A binder for this site on RcsB, a response regulator from the Enterobacteriaceae, faces a mixed chemical problem. The surface is made of strands flanked by helices and loops, with greasy valine, leucine and phenylalanine side chains lying among acidic and basic ones. Anything that covers the hydrophobic parts also has to get along with the charges beside them.

The target sequence was: MNNMNVIIADDHPIVLFGIRKSLEQIEWVNVVGEFEDSTALINNLPKLDAHVLITDLSMPGDKYGDS

The starting nanobody was: QVQLVESGGGLVQAGGSLRLSCAASGRNSYFVRMGWFRQAPGKERESVAAIYSASGRTHYADSVKGRFTISRDNSKNTVYLQMNSLKPEDTAVYYCAAIRRITSSGLDTYDYWGQGTQVTVSS

Modelled complex:
């Protein structure tokens, strides 16, 4: 089974912690990046081999995390 | 649990070569960055070399540039350190280390460490 590399982004650290803990229960998912702001996300994207970006999960319409 | 296991250490004469290997095993063994550190008796542990998984970019300590080469084999989830022109001052325990993820804090803290392999260079 191929692993899925995931980046998570949200400007609330406790949300990121919750998402990461949920994803860590999934054997074939790797959380390779965890970012609280879009600048850090964009600057580090070249260092990451990510398949999926998860952002703005808990506060839709109030975030500007893009991929 | 993720485990990093080093091998390839040993005793070698000055001017000689060794190749260290670091195999990652266990669940969730993908790492965004892997590297080698070393610690000589009575000294602080120091960075030797590092490699990023996505880009393949490498970094070396000044004391080993031109003599050591870090590389990885994506098919085996293994990282190597080719050590040429060895000197007695390269004597140390060599540790493989890895970072699972990059975070906004900007602190690239290696969270996973092997148990180490001894390298001894005799004069």
């Amino acid at each position: 089974m191929n692993n899925m590399n995931v980046i998570i982004a949200d400007d609330h650290p406790i949300v990121l912690f919750g998402i990461r803990k949920s994803l860590e229960q999934i054997e074939w998912v790797n959380v390779v990046g965890e970012f609280e702001d879009s600048t850090a996300l964009i600057n580090n994207l070249p260092k990451l081999d990510a398949h999926v970006l998860i952002t703005d999960l808990s506060m839709p319409g109030d975030k500007y995390g893009d991929s | 649990q993720v485990q990093l296991v080093e091998s390839g250490g040993g005793l070698v004469q000055a001017g000689g070569s060794l190749r260290l290997s670091c195999a990652a095993s266990g669940r969730n063994s993908y790492f965004v960055r892997m590297g080698w550190f070393r610690q000589a008796p009575g000294k602080e542990r120091e960075s030797v070399a590092a490699i990023y998984s996505a880009s393949g970019r490498t970094h070396y300590a000044d004391s080993v540039k031109g003599r050591f080469t870090i590389s990885r084999d994506n098919s085996k989830n293994t990282v190597y350190l080719q050590m040429n022109s060895l000197k007695p001052e390269d004597t140390a325990v060599y540790y493989c280390a890895a970072i699972r993820r990059i975070t906004s804090s900007g602190l690239d803290t290696y969270d996973y460490w092997g148990q180490g392999t001894q390298v001894t260079v005799s004069s």

Residues are numbered sequentially along each chain, with no antibody numbering scheme. Every structure and binding effect described here was computed, and none was measured.

At the outset, the binder's CDR3 ran alongside a target strand, pairing backbone to backbone with the target's V32 and E34. CDR1 reached the target's E27, N30 and V32, while CDR2 met its K47, L48 and D49. Each trial modified the current lead, which to begin with was this starting design.

The first trial was A54Y+R101I+I102V+S104R. In CDR2, A54 had rested against the target's L48 and D49. In CDR3, R101 had formed a salt bridge with the target's E24, I102 had touched its F35, N44, K47 and L48, and S104 had hydrogen-bonded to its backbone at E34 and E36. Predicted affinity was far lower. No reliable complex emerged, so the loss could not be traced to any one change.

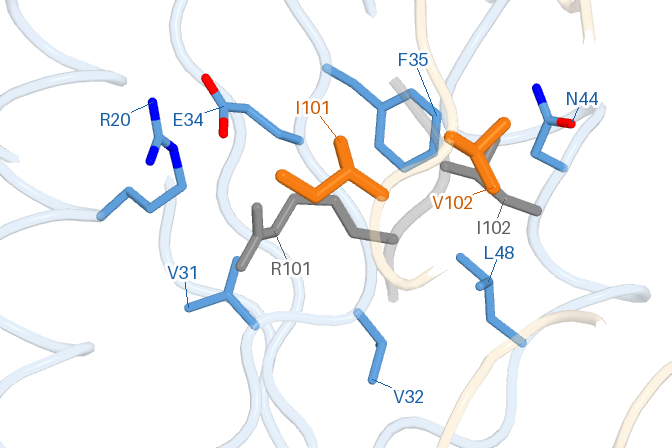
I102V and R101I laid onto the earlier design's pose near target R20, V32, F35 and L48, with old side chains in gray, new ones in orange and target residues in blue. Each close-up shows one of several predicted models, with close polar atoms joined by dashes; the text counts only contacts that most of the models share.

Trial 2 combined Y30K+R101F. Y30, in CDR1, had lain against the target's N5, N30 and V32, and R101 had supplemented its salt bridge with a hydrogen bond to the backbone of target V31. The pair was computed to be very unfavorable, and the binding mode was uncertain. Phenylalanine can make neither of arginine's polar interactions, which may have contributed.

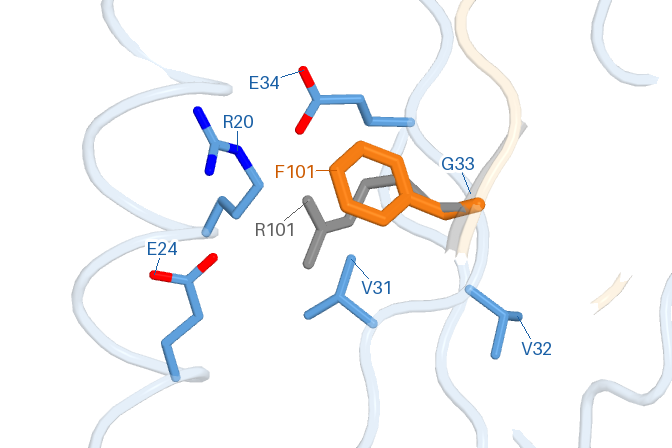
R101F beside target R20, E24 and V31.

Next came Y52P+A54V+T103V+S104H. Y52 had leaned on the target's K47 and A54 on L48 and D49, while T103 had grazed E34 and F35 and S104 had followed the strand. This variant was predicted to bind worse, and its placement was too uncertain to say why. The starting design remained the current lead.

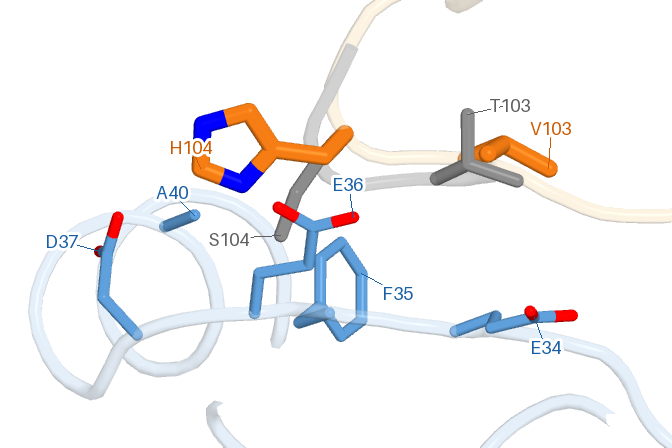
S104H and T103V near target E34, F35 and E36.

Trial 4, D108E+Y110F, altered CDR3 residues that had no lasting contact with the target. It was predicted to strengthen binding and became the current lead. E108 formed a salt bridge with the target's K47, while F110 stayed out of the interface. Glutamate's extra methylene plausibly brought the charge within reach, although the changes were not tested separately.

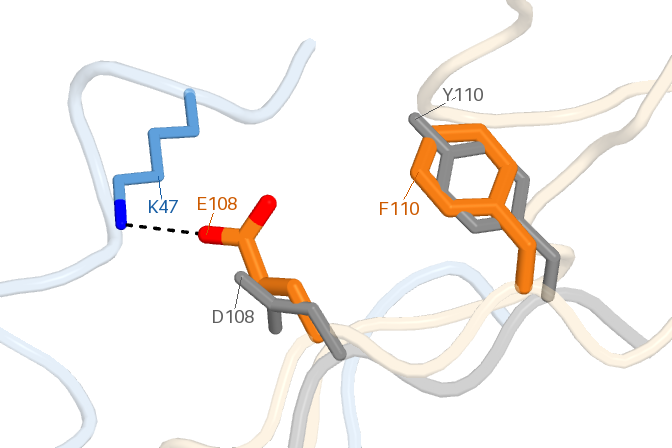
D108E and Y110F with target K47.

In trial 5, M34R+A54G+R57I+G106S, only A54 had been in steady contact, with the target's L48 and D49. Predicted affinity was higher, and all four changes joined the current lead. G54 merely brushed the target, but the binder's S55 now met target K47, and its T103 met E34. Meanwhile K47 lost its contact with the binder's I102 and its salt bridge to E108. Removing the alanine methyl may have let CDR2 settle differently, but no single change could be credited.

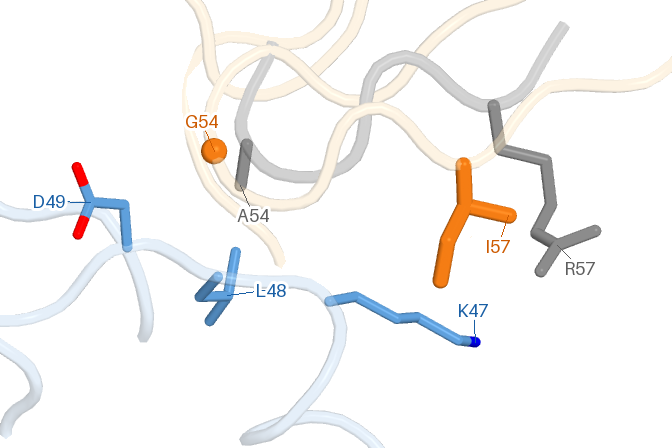
A54G and R57I near target K47, L48 and D49.

Trial 6 made the single change I102L. The isoleucine had paired its backbone with the target's V32 and E34 and set its side chain against F35, N44 and L48. The swap was computed to be favorable and was carried forward. Leucine kept the same partners, so the contacts alone did not explain the gain. Its branch lies one carbon farther from the backbone, which perhaps suited this largely hydrophobic patch.

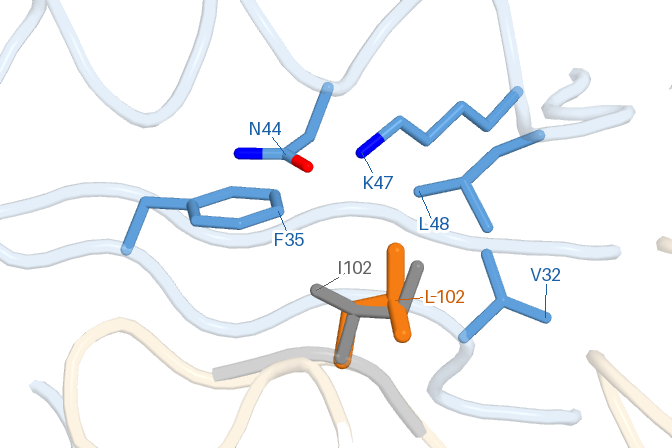
I102L among target V32, F35, N44 and L48.

Trial 7 tried Y52W+I57L+R101D+L107F. Y52 had contacted the target's K47, I57 had skimmed P46 and K47, R101 had bridged to E24, and L107 had touched N44. The combination was predicted to weaken binding greatly, and it gave no dependable structure. An acid at 101 would be expected to repel target E24, though the other changes clouded that reading.

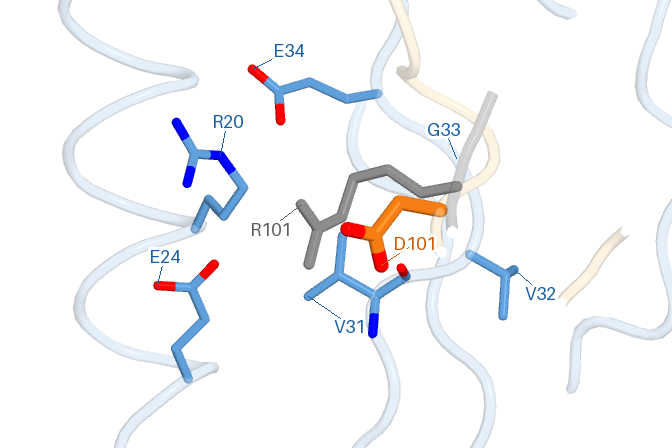
R101D laid onto the earlier design's pose near target R20, E24 and V31.

Trial 8 used the conservative pair Y30F+R101K. Y30 had covered the target's N30 and V32, and R101 had engaged E24 and the V31 backbone. Predicted affinity was lower. F30 kept the tyrosine's contacts, but K101 formed its salt bridge with target E34 instead and lost the backbone hydrogen bond. Positive charge alone was probably not enough, since arginine's longer, forked side chain can serve an acid and a backbone carbonyl at once.

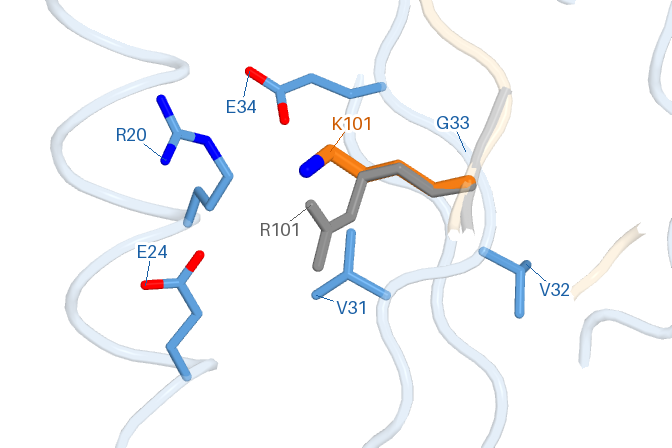
R101K near target R20, E24, V31 and E34.

Y52N+R101I+L102V+S104D followed, replacing the binder residues that met the target's K47, E24, the F35 patch and the E36 backbone, respectively. The result was computed to be strongly unfavorable. N52 hardly reached K47, and the binder's S55 lost its hold there too. I101 had no salt bridge, V102 fell short of target N44, and D104 sat near the like-charged D37. A new hydrogen bond from the binder's Y30 to target N5 apparently could not offset all this.

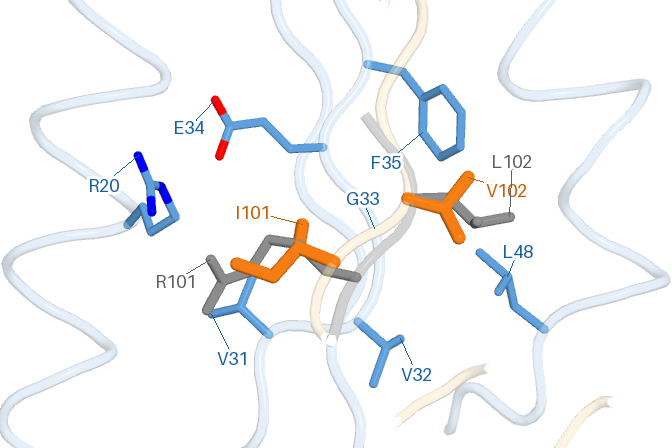
L102V and R101I near target R20, V31, F35 and L48.

Trial 10 was Y30F+R101D. Y30 had rested on the target's N30 and V32, while R101 had paired with E24 despite lying close to the positive R20. The variant was predicted to bind much worse. D101 did form a salt bridge with target R20, but the binder shifted, with F30 now lying along target residues V32 to F35. Matching the nearby positive charge seemed a poor trade for the original arrangement.

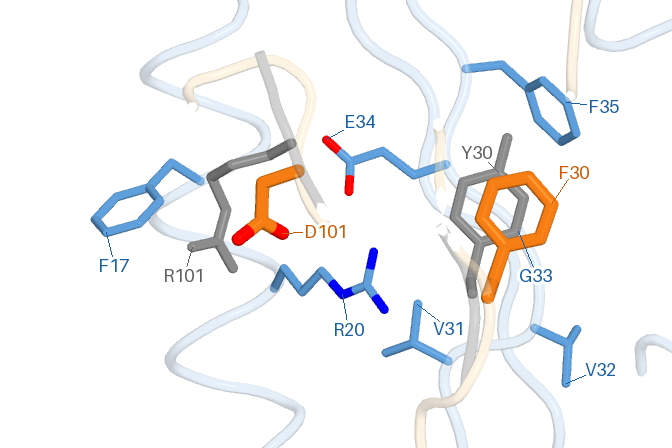
R101D and Y30F near target R20, V32 and F35, with the old binder laid onto the new pose.

Trial 11 tested S104R alone. The serine had paired backbone to backbone with the target's E34 and hydrogen-bonded to the backbone of E36. Predicted affinity was much lower. Arginine gained a salt bridge with target D37 but gave up both of those bonds. A small polar residue probably lets CDR3 lie close along the strand, and an exposed ion pair did not make up for losing that fit.

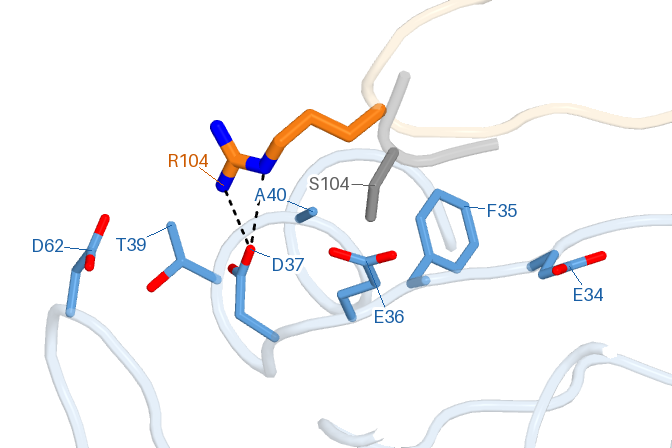
R104 in place of serine (S104R) near target E34, E36 and D37.

In trial 12 the change was V32A, in the binder's CDR1, where valine had nestled against the target's own V32 and L48. This was predicted to weaken binding sharply. Alanine scarcely reached either residue, and the binder's L102 also lost touch with target N44. The valine's methyl groups likely filled a hydrophobic gap and helped keep CDR3 seated.

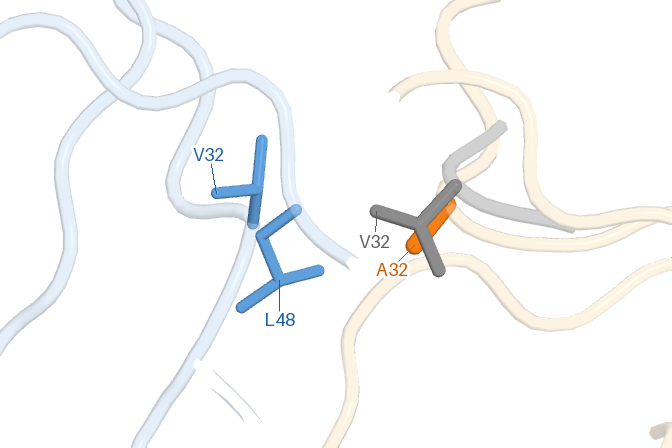
The binder's V32A facing target V32 and L48.

Trial 13 brought together Y30R+R101Y+T103V+S104A. Y30 had met the target's N30 and V32, R101 had bound E24, T103 had lightly touched E34 and F35, and S104 had bonded to the strand. The set was computed to be highly unfavorable. R30 made only glancing contacts, Y101 hydrogen-bonded to target R20 but left E24 unpaired, and A104 lost the serine's hydrogen bonds. The binder's L102 also slipped off target F35 and N44. Small size by itself may therefore not suffice at 104.

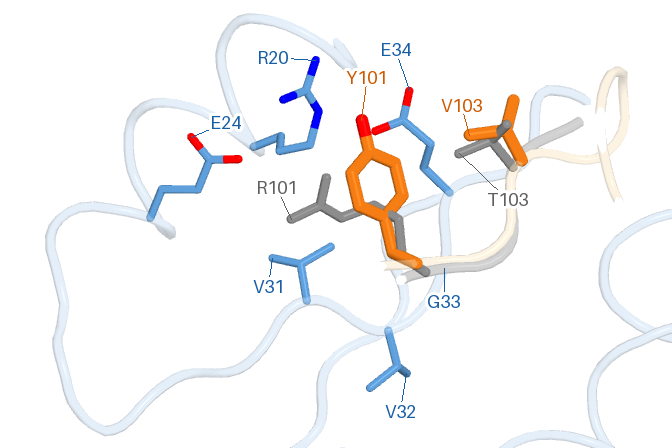
R101Y and T103V near target R20, E24, V32 and E34.

The changes in trial 14 were Y30I+G54K. Y30 had lain over the target's N30 and V32, whereas G54 had only just reached D49. Predicted affinity was far lower. K54 contacted target L48 and D49 and hydrogen-bonded to the L48 backbone, but the binder's S55 lost its contact and hydrogen bond with K47, and I30 only grazed N30. Either the missing aromatic ring or a displaced CDR2 could have been responsible.

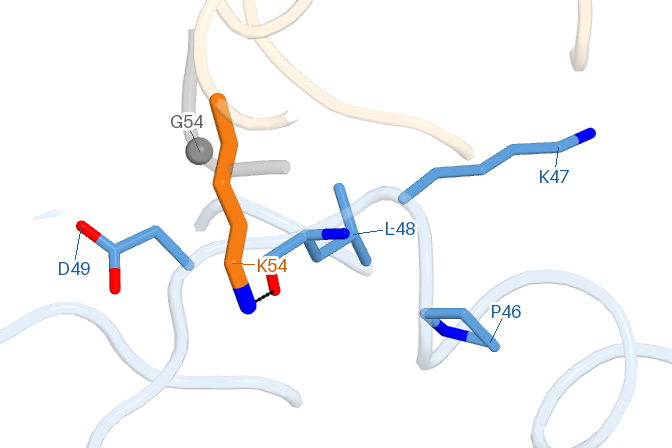
G54K beside target K47, L48 and D49.

Trial 15 isolated Y52W, where the tyrosine had rested against the target's K47. The design was predicted to bind worse. Tryptophan still touched the lysine, but the binder's S55 no longer hydrogen-bonded to its backbone. With the smaller N52 also having coincided with loss of that bond, tyrosine seemed a good size for keeping this loop in position.

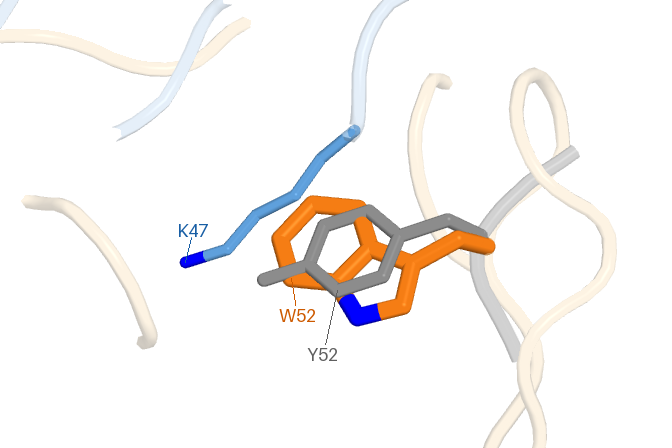
Y52W next to target K47.

Trial 16 was V32A+G54Q+R100K+T103W. The binder's V32 had contacted the target's V32 and L48, while G54, R100 and T103 had made only marginal contact, with D49, V31 and the E34 and F35 pair, respectively. These changes were predicted to weaken binding severely and left the orientation unresolved. V32A had been costly by itself, so little could be inferred about the others.

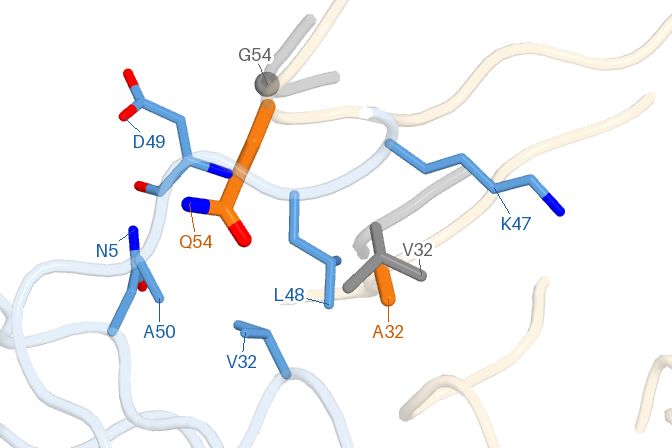
G54Q and the binder's V32A near target V32, L48 and D49.

For trial 17, V32T+G54A+I57M+S104H, the binder's V32 had again been against target V32 and L48, G54 and I57 had skirted the stretch from P46 to D49, and S104 had bonded to the strand. The variant was predicted to bind far worse. T32 hydrogen-bonded to the backbone of target V32 but lost the hydrophobic contacts, and H104 lost the strand bonds. M57 reached target K47, while L102 left F35. The damage probably lay at binder positions 32 and 104, both sensitive when changed alone.

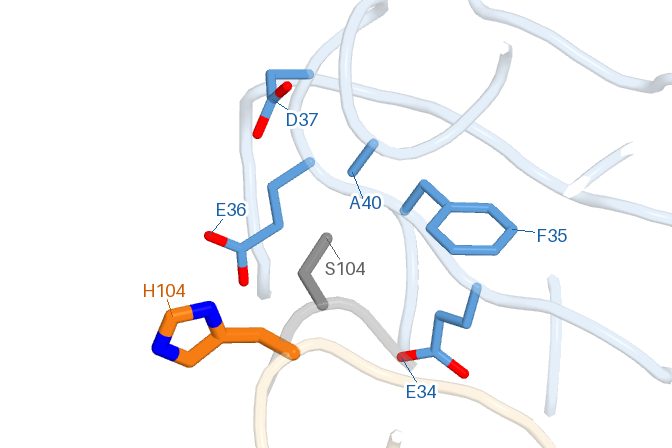
S104H near target E34, F35 and E36.

Trial 18, Y30N+V32M+S104R+L107N, replaced the binder residues touching the target's N30, L48, E36 and N44, respectively. It was computed to be very unfavorable, with no trustworthy model of the complex. S104R might account for much of that, leaving the effects of the rest unclear.

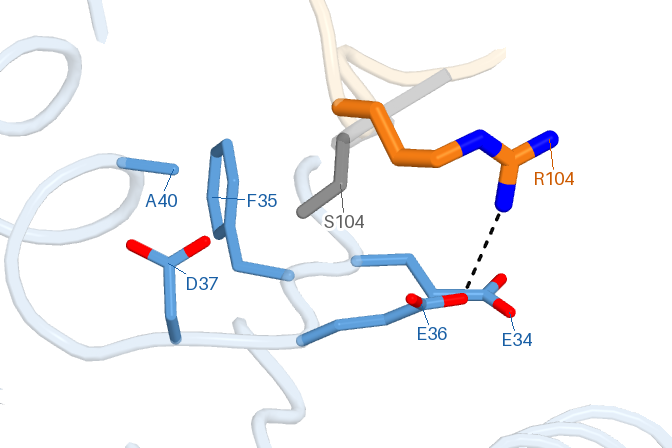
S104R near target E34, E36 and D37.

The best design overall came from trial 6. It carried M34R+A54G+R57I+I102L+G106S+D108E+Y110F and was predicted to bind far better than the start, with a confidently modelled interface.

Its sequence was: QVQLVESGGGLVQAGGSLRLSCAASGRNSYFVRRGWFRQAPGKERESVAAIYSGSGITHYADSVKGRFTISRDNSKNTVYLQMNSLKPEDTAVYYCAAIRRLTSSSLETFDYWGQGTQVTVSS

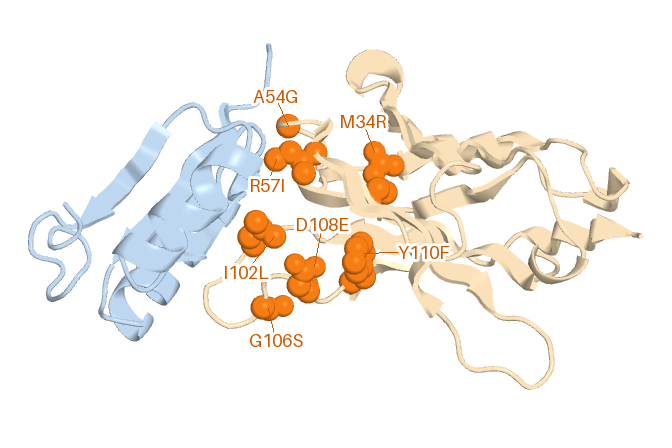
The final complex, with the target in pale blue, the binder in pale orange and side chains that differ from the start as orange spheres.

Against this target, the predictions favor a CDR3 that lies close along the strand from target V32 to E36. They favor leucine at binder position 102, against the target's F35, N44 and L48, and a small, polar serine at 104 to preserve the backbone hydrogen bonds. At 101 they favor arginine, which serves both target E24 and the V31 backbone. Every replacement there accompanied lower predicted affinity, although none was tested alone.

Around that core, the predictions favor a hydrophobic valine at binder position 32 against target V32 and L48, and probably an aromatic ring at 30. In CDR2, the preferred design held target K47 with Y52 and S55 and had glycine at 54. The binder's R27 and L107 added contacts with target E27 and N44. The things to avoid are shrinking the valine at 32, adding bulk at 52 or 104, and giving up backbone hydrogen bonds for a new salt bridge.